The binder covers a patch of the bacterial RQC P-site tRNA stabilizing factor where a loop rich in lysine and arginine leads into a helix, with a strand alongside. The patch offers positive charge next to exposed hydrophobic side chains.

Target sequence: MRLDKFLKVSRIIKRRTLAKEVAEQGRIFINGNQAKASSNVKAGDELTIHFGQKLVTASVDSIQENAKKEEAAMMYTIIKEERVQQSEE

Starting minibinder, 89 residues: GEEEEEENLVITRKDVEHLLNNYDIEEIFLILEIFFSKKDLKKARRLLKKAENYREAMFEFVDFLNRKEGGGALKRFIRKDIREAEEEQ

Here is the predicted structure of the unmutated complex.
Amino acid sequence: MRLDKFLKVSRIIKRRTLAKEVAEQGRIFINGNQAKASSNVKAGDELTIHFGQKLVTASVDSIQENAKKEEAAMMYTIIKEERVQQSEE
Amino acid sequence: GEEEEEENLVITRKDVEHLLNNYDIEEIFLILEIFFSKKDLKKARRLLKKAENYREAMFEFVDFLNRKEGGGALKRFIRKDIREAEEEQ
């Protein structure tokens, strides 16, 4: 499944346009390799996503084309969330 | 290819309304984090919250976005997001 679609269907990023922009900024890695919006995502992959001040690492558990909210959460497991910069909060 | 039209990189009230209609406020903050510097984000968040309640604050927010470096990139993102929403119809 395309990375941008996976992020939308899993509800990690609500819209594909935002998912594409996050990827184009070099903020997303699959198994340690910088990914594109069009990159393939499969079960067993590890995603690292830079959300501005947060770094999120998730494991891909399953691929579903159309998922309800509860099903979307089952597509991945959050391994860790780290803050990158937070001194100004 | 791409035509070399003069890009209109001016953010409008309709652009901000698109974001408000398609994203939660936290998602809009993430979008702003992509395009604007950390110090600009504090004012942007304040102005966005005011814009939910006051039309004059909407004008001030739009003006702020256009004055800061990053507004052009934000406009390009919004244009893509609108186009993608139309294609999903």

All structures and binding outcomes here come from a computer model of the interface, not from measurement.

At the start, the binder's second helix lays Leu30, Ile31, Ile34 and Phe35 against target Phe51, Leu18, Gln25 and Glu21, respectively. Its fifth helix sets Phe77 on the target helix, while binder Tyr23, Glu27 and Asp81 meet Lys14 and Arg15 in the target's basic loop. Each substitution is made in the best binder so far, called the template, and judged against it.

Consider E26R. Does it raise, lower, or preserve binding to the target?

Prediction: It raises binding, and E26R enters the template. Neither glutamate nor arginine at this position in the second helix keeps a steady contact with the target, but neighbouring binder Glu27 gains a hydrogen bond to the backbone of target Lys14. The benefit may be indirect, with the removal of an adjacent negative charge helping Glu27 settle into place.

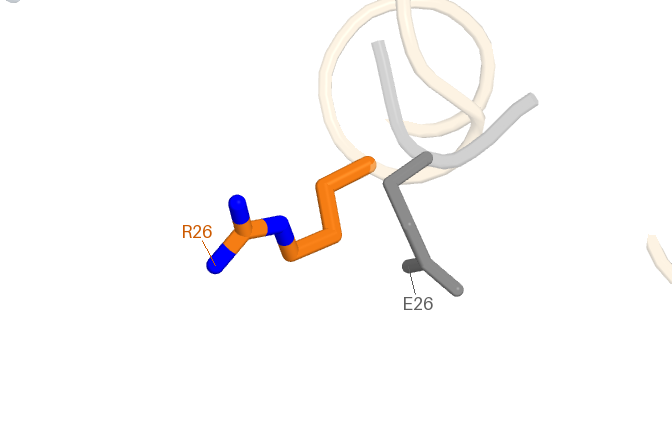
E26R is shown with the old side chain gray and the new one orange; target residues, blue in close-ups, are too distant to appear. Here and below, any dashes link polar atoms that lie close in one sampled model; the text counts only contacts that most of the models share.

Does E27D weaken binding?

Prediction: No, binding looks unaffected, and the template stays as it is. Binder Glu27 rests against target Lys14 and Leu18 and bonds to the Lys14 backbone, whereas the shorter aspartate keeps only the Leu18 contact. A new salt bridge from binder Asp24 to target Lys14 may make up the difference.

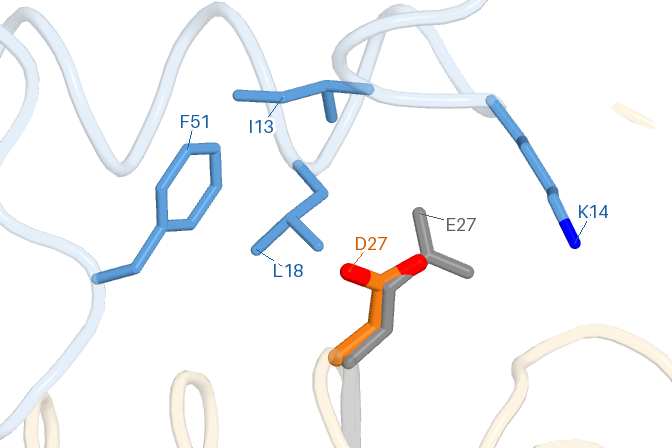
E27D is shown with target Ile13, Lys14, Leu18 and Phe51.

How would you characterise the impact of Y23F on the bound state?

Prediction: The bound state is essentially unaltered, so the template keeps Tyr23. Either ring at this loop position lies against target Arg15 and Leu18, suggesting that this packing does not need the hydroxyl. The backbone of binder Asp81 loses its hydrogen bond to target Arg15, at no evident cost here.

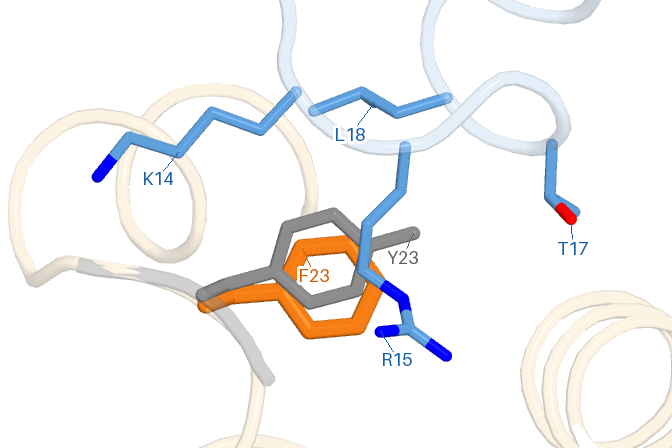
Y23F is shown with target Lys14, Arg15, Thr17 and Leu18.

Consider F77D. Does binding rise, fall, or hold?

Prediction: It falls sharply, and Phe77 stays. In the template, this ring in the fifth helix covers target Thr17, Leu18 and Glu21. The model cannot place the new design reliably, so its contacts are unknown. A likely explanation is that aspartate removes a broad hydrophobic surface and brings a negative charge toward target Glu21.

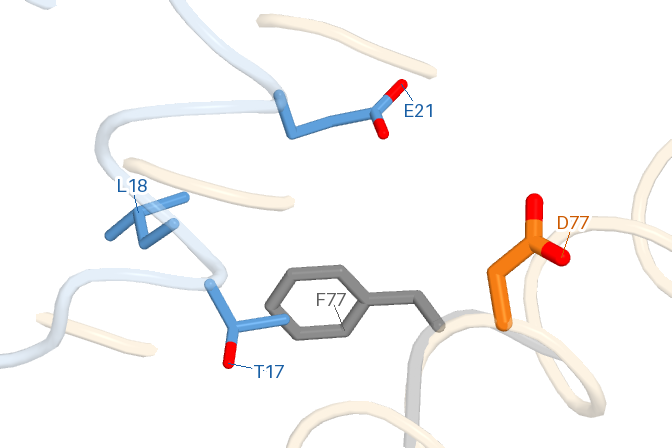
F77D is overlaid on the template's pose, beside target Thr17, Leu18 and Glu21.

Does L30F weaken binding?

Prediction: Yes, it does, and the template keeps Leu30. From the second helix, leucine touches target Val22 and Phe51, and phenylalanine reaches target Leu18 as well. However, binder Tyr23 shifts from target Arg15 and Leu18 to Lys14, and binder Glu27 loses its bond to the target backbone. The larger ring seems to disturb its neighbours, at a cost that new hydrogen bonds from binder Asn22 do not repay.

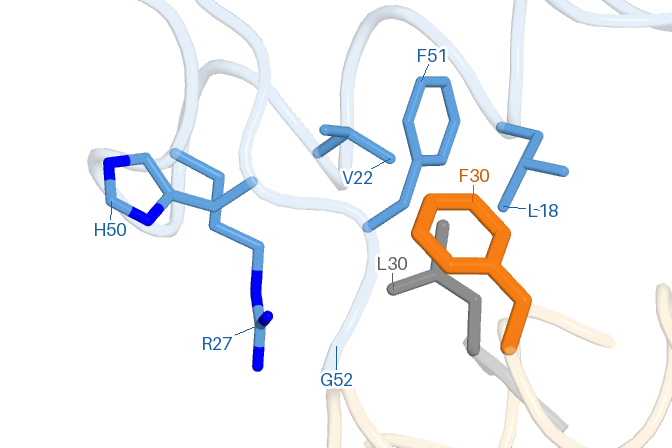
L30F is shown with target Leu18, Val22, Arg27, His50, Phe51 and Gly52.

What does K80D do to the bound state?

Prediction: The bound state is strongly destabilised, and the substitution is dropped. Lys80, in the binder's fifth helix, only grazes target Thr17 and Glu21, and aspartate grazes Thr17 alone. Binder Tyr23 loses target Leu18 and binder Glu27 loses its bond to the target backbone, although binder Asn22 gains a hydrogen bond to target Arg15. Reversing the charge near target Glu21 may create repulsion, which could explain why so light a contact matters so much.

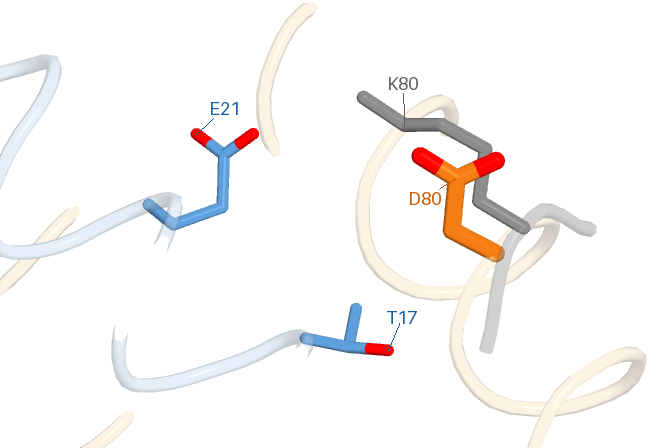
K80D is shown with target Thr17 and Glu21.

Consider N8S. Does it raise, lower, or preserve binding?

Prediction: It preserves binding, and the template is unchanged. Neither asparagine nor serine in this binder loop makes lasting contact with the target, so exchanging one small polar group for another plausibly matters little.

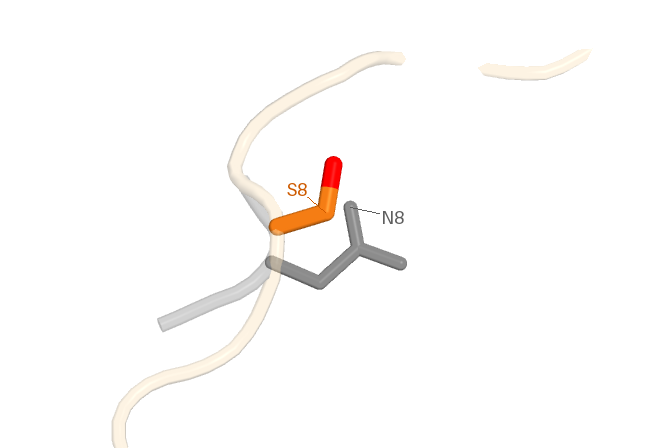
N8S is shown, with no target residue near enough to draw.

Does E27Q weaken binding?

Prediction: Yes, it does, so Glu27 stays. Glutamine has the length of glutamate without the charge. It merely brushes target Ile12, Ile13 and Lys14, giving up the bond to the Lys14 backbone and the packing against target Leu18. Binder Asp81 also loses hydrogen bonds to target Arg15 and Thr17, while binder Asn22 and Tyr23 pick up contacts with the basic loop. The negative charge probably helps align the binder on that loop.

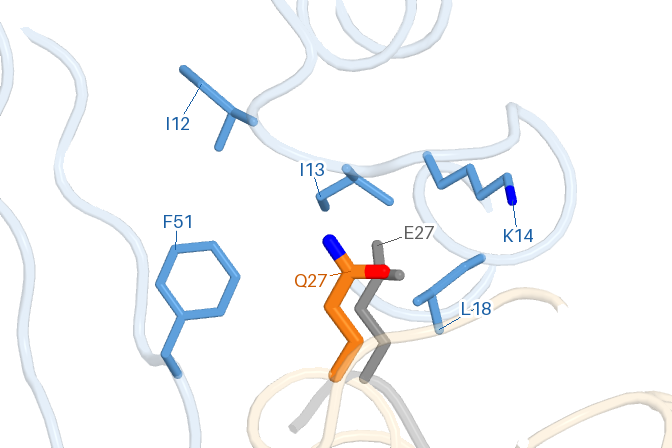
E27Q is shown with target Ile12, Ile13, Lys14, Leu18 and Phe51.

How would you describe the effect of Y23E on the bound state?

Prediction: It is about as stable as before, and the substitution is not carried forward. Glutamate retains tyrosine's contact with target Arg15 but not with Leu18. Target Arg15 loses some contact with binder Asp81, yet gains a salt bridge to binder Glu27 and a hydrogen bond to the backbone of binder Leu19. These exchanges may roughly cancel.

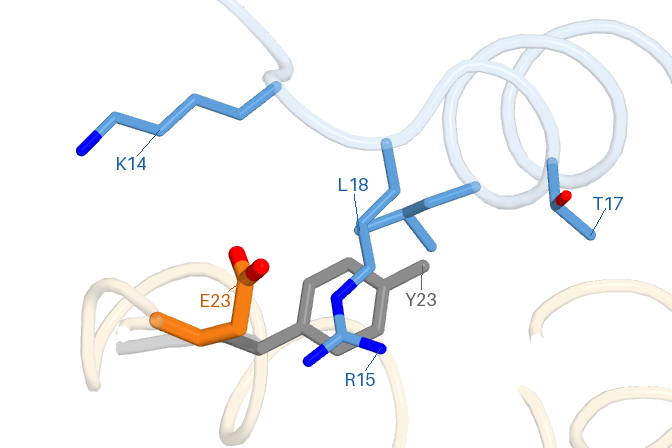
Y23E is shown with target Lys14, Arg15, Thr17 and Leu18.

Take E5H. Does binding rise, fall, or hold?

Prediction: It rises, and E5H joins E26R in the template. This loop position near the binder's amino terminus has no steady contact with the target before or after, so the contacts do not explain the gain.

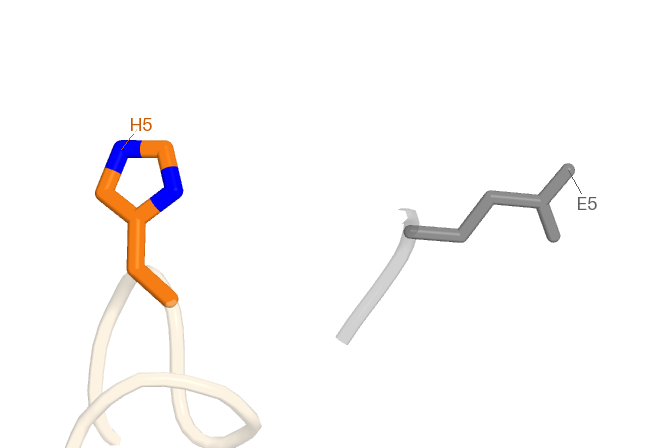
E5H is shown with the earlier binder overlaid on the new pose and no target residue near enough to draw.

Does A85W weaken binding?

Prediction: No, it strengthens it, and A85W is carried forward. Alanine in the binder's fifth helix scarcely reaches target Arg15, whereas tryptophan packs against it. A broad, electron-rich indole suits arginine's flat, positively charged end, so added buried surface and perhaps a cation–π interaction could account for the gain.

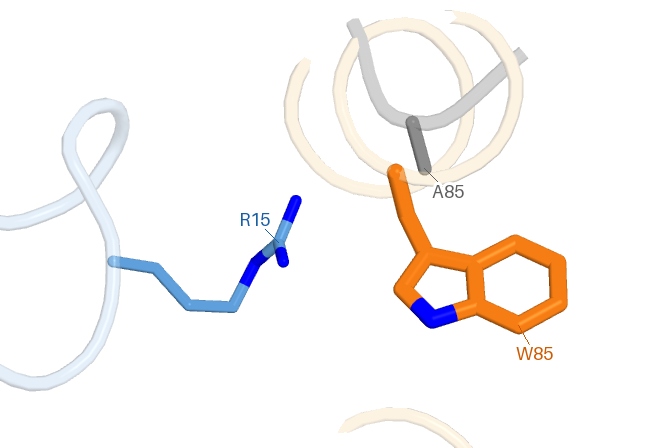
A85W is shown with target Arg15.

With His5 and Trp85 now in the template, how does Y23F affect the bound state?

Prediction: The bound state is destabilised, and Tyr23 stays. As before, both rings contact target Arg15 and Leu18, and the backbone of binder Asp81 loses its bond to Arg15. That loss may matter more now that binder Trp85 leans on the same arginine, but the contacts alone do not explain why the outcome differs.

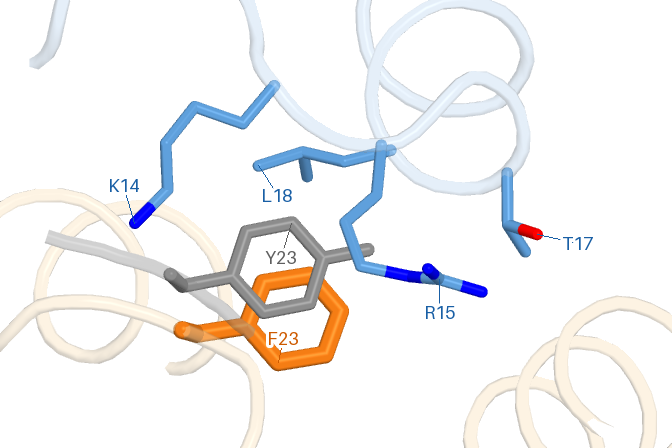
Y23F is shown in the updated template with target Lys14, Arg15, Thr17 and Leu18.

Consider E27D in this same template. Does it raise, lower, or preserve binding?

Prediction: It lowers binding, and Glu27 is retained. Aspartate again keeps target Leu18 while losing both the packing and the hydrogen bond with target Lys14. Around target Thr17, binder Glu84 gains a hydrogen bond and binder Lys80 loses contact. This time binder Asp24 gains no salt bridge, which may leave the shorter reach uncompensated. A substitution tolerated in one template can be costly in another.

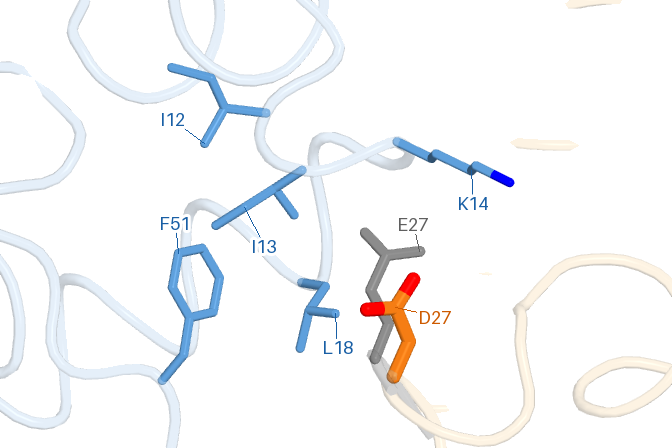
E27D is shown with target Ile12, Ile13, Lys14, Leu18 and Phe51.

Does D24W weaken binding?

Prediction: No, it strengthens it, and D24W enters the template. Aspartate in this binder loop makes only glancing contact with target Lys14, while tryptophan lies against it. Lysine carries its charge on a long hydrocarbon stem, and a large ring covering that side chain may offer more than a loosely placed opposite charge.

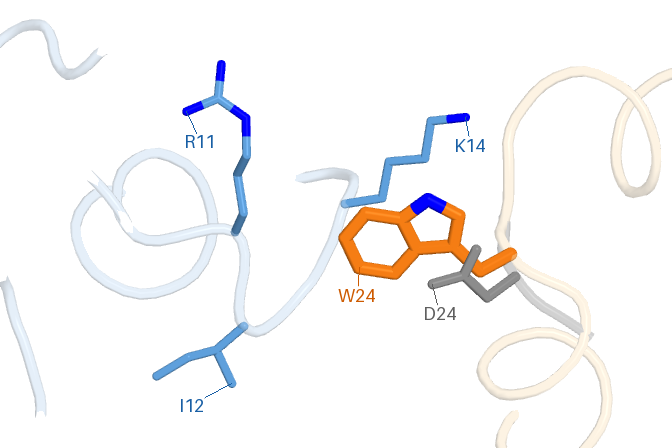
D24W is shown with target Arg11, Ile12 and Lys14.

How would you characterise the impact of W85R on the bound state?

Prediction: The bound state is destabilised, so Trp85 stays. Like tryptophan, the new arginine touches target Arg15, but it brings two positive charges close together. Repulsion and the loss of the aromatic face are the likely costs, suggesting that reach alone is not enough here.

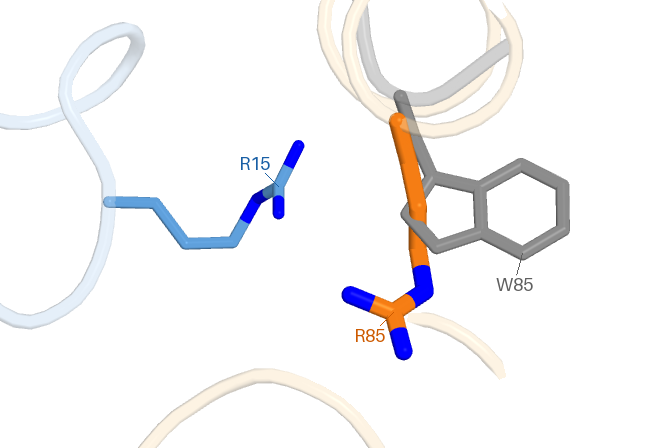
W85R is shown with target Arg15.

Consider N22W. Does binding rise, fall, or hold?

Prediction: It falls, and the template keeps Asn22. This asparagine in the binder's first helix lightly brushes target Lys14 and Arg15. Tryptophan forms a hydrogen bond to Lys14 through its own backbone, but its ring finds no steady packing on the target. It may add bulk where there is nothing to cover, though the contacts do not settle the cause.

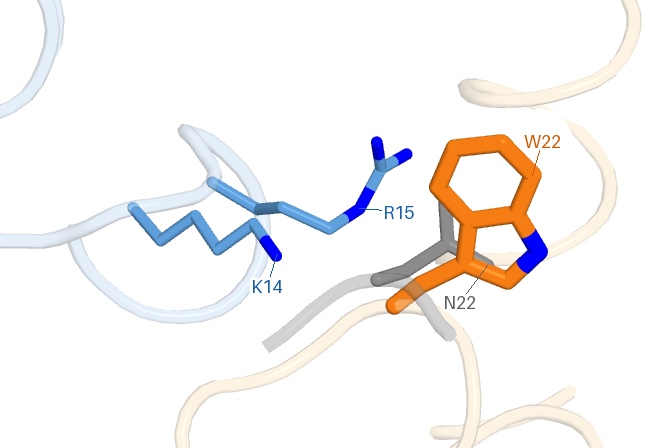
N22W is shown with target Lys14 and Arg15.

The best design overall carries E5H+D24W+E26R+A85W. It is predicted to bind far better than the starting minibinder, and its interface is modelled with confidence.

Final sequence: GEEEHEENLVITRKDVEHLLNNYWIREIFLILEIFFSKKDLKKARRLLKKAENYREAMFEFVDFLNRKEGGGALKRFIRKDIREWEEEQ

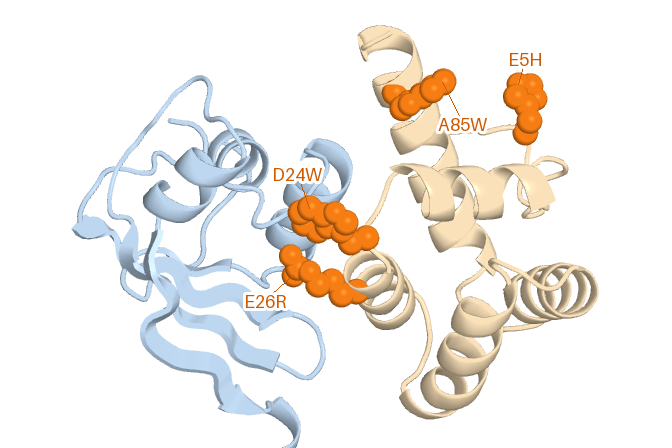
The final complex is shown with the target pale blue, the binder pale orange and the side chains of E5H+D24W+E26R+A85W as orange spheres.

At the target's basic loop, the predictions favour a mix of aromatic and acidic side chains. Binder Trp24 covers target Lys14, while binder Tyr23 and Trp85 meet target Arg15. Binder Glu27 bonds to the Lys14 backbone and appears to need its charge and, in the later template, its length. Binder Asp81 and Glu88 form salt bridges with target Arg15, and binder Asp81 and Glu84 hydrogen-bond to target Thr17, although no substitution tests these acids.

Over the target's helix and strand, the predictions favour fitted hydrophobic groups: binder Phe77 on target Thr17, Leu18 and Glu21, and binder Leu30 on target Phe51, with the untested binder Ile31, Ile34 and Phe35 alongside. They also favour keeping binder Lys80 at the edge of the interface, and binder Arg26 and His5 away from direct contact.

The changes to avoid in the binder, according to the model, are aspartate at 77 or 80 near target Glu21, arginine at 85 opposite target Arg15, glutamine or aspartate at 27, phenylalanine at 23 in the later template, and bulky rings at 22 or 30. An added aromatic ring is expected to help most where a small side chain falls just short of target Lys14 or Arg15 and the ring can actually lie against it.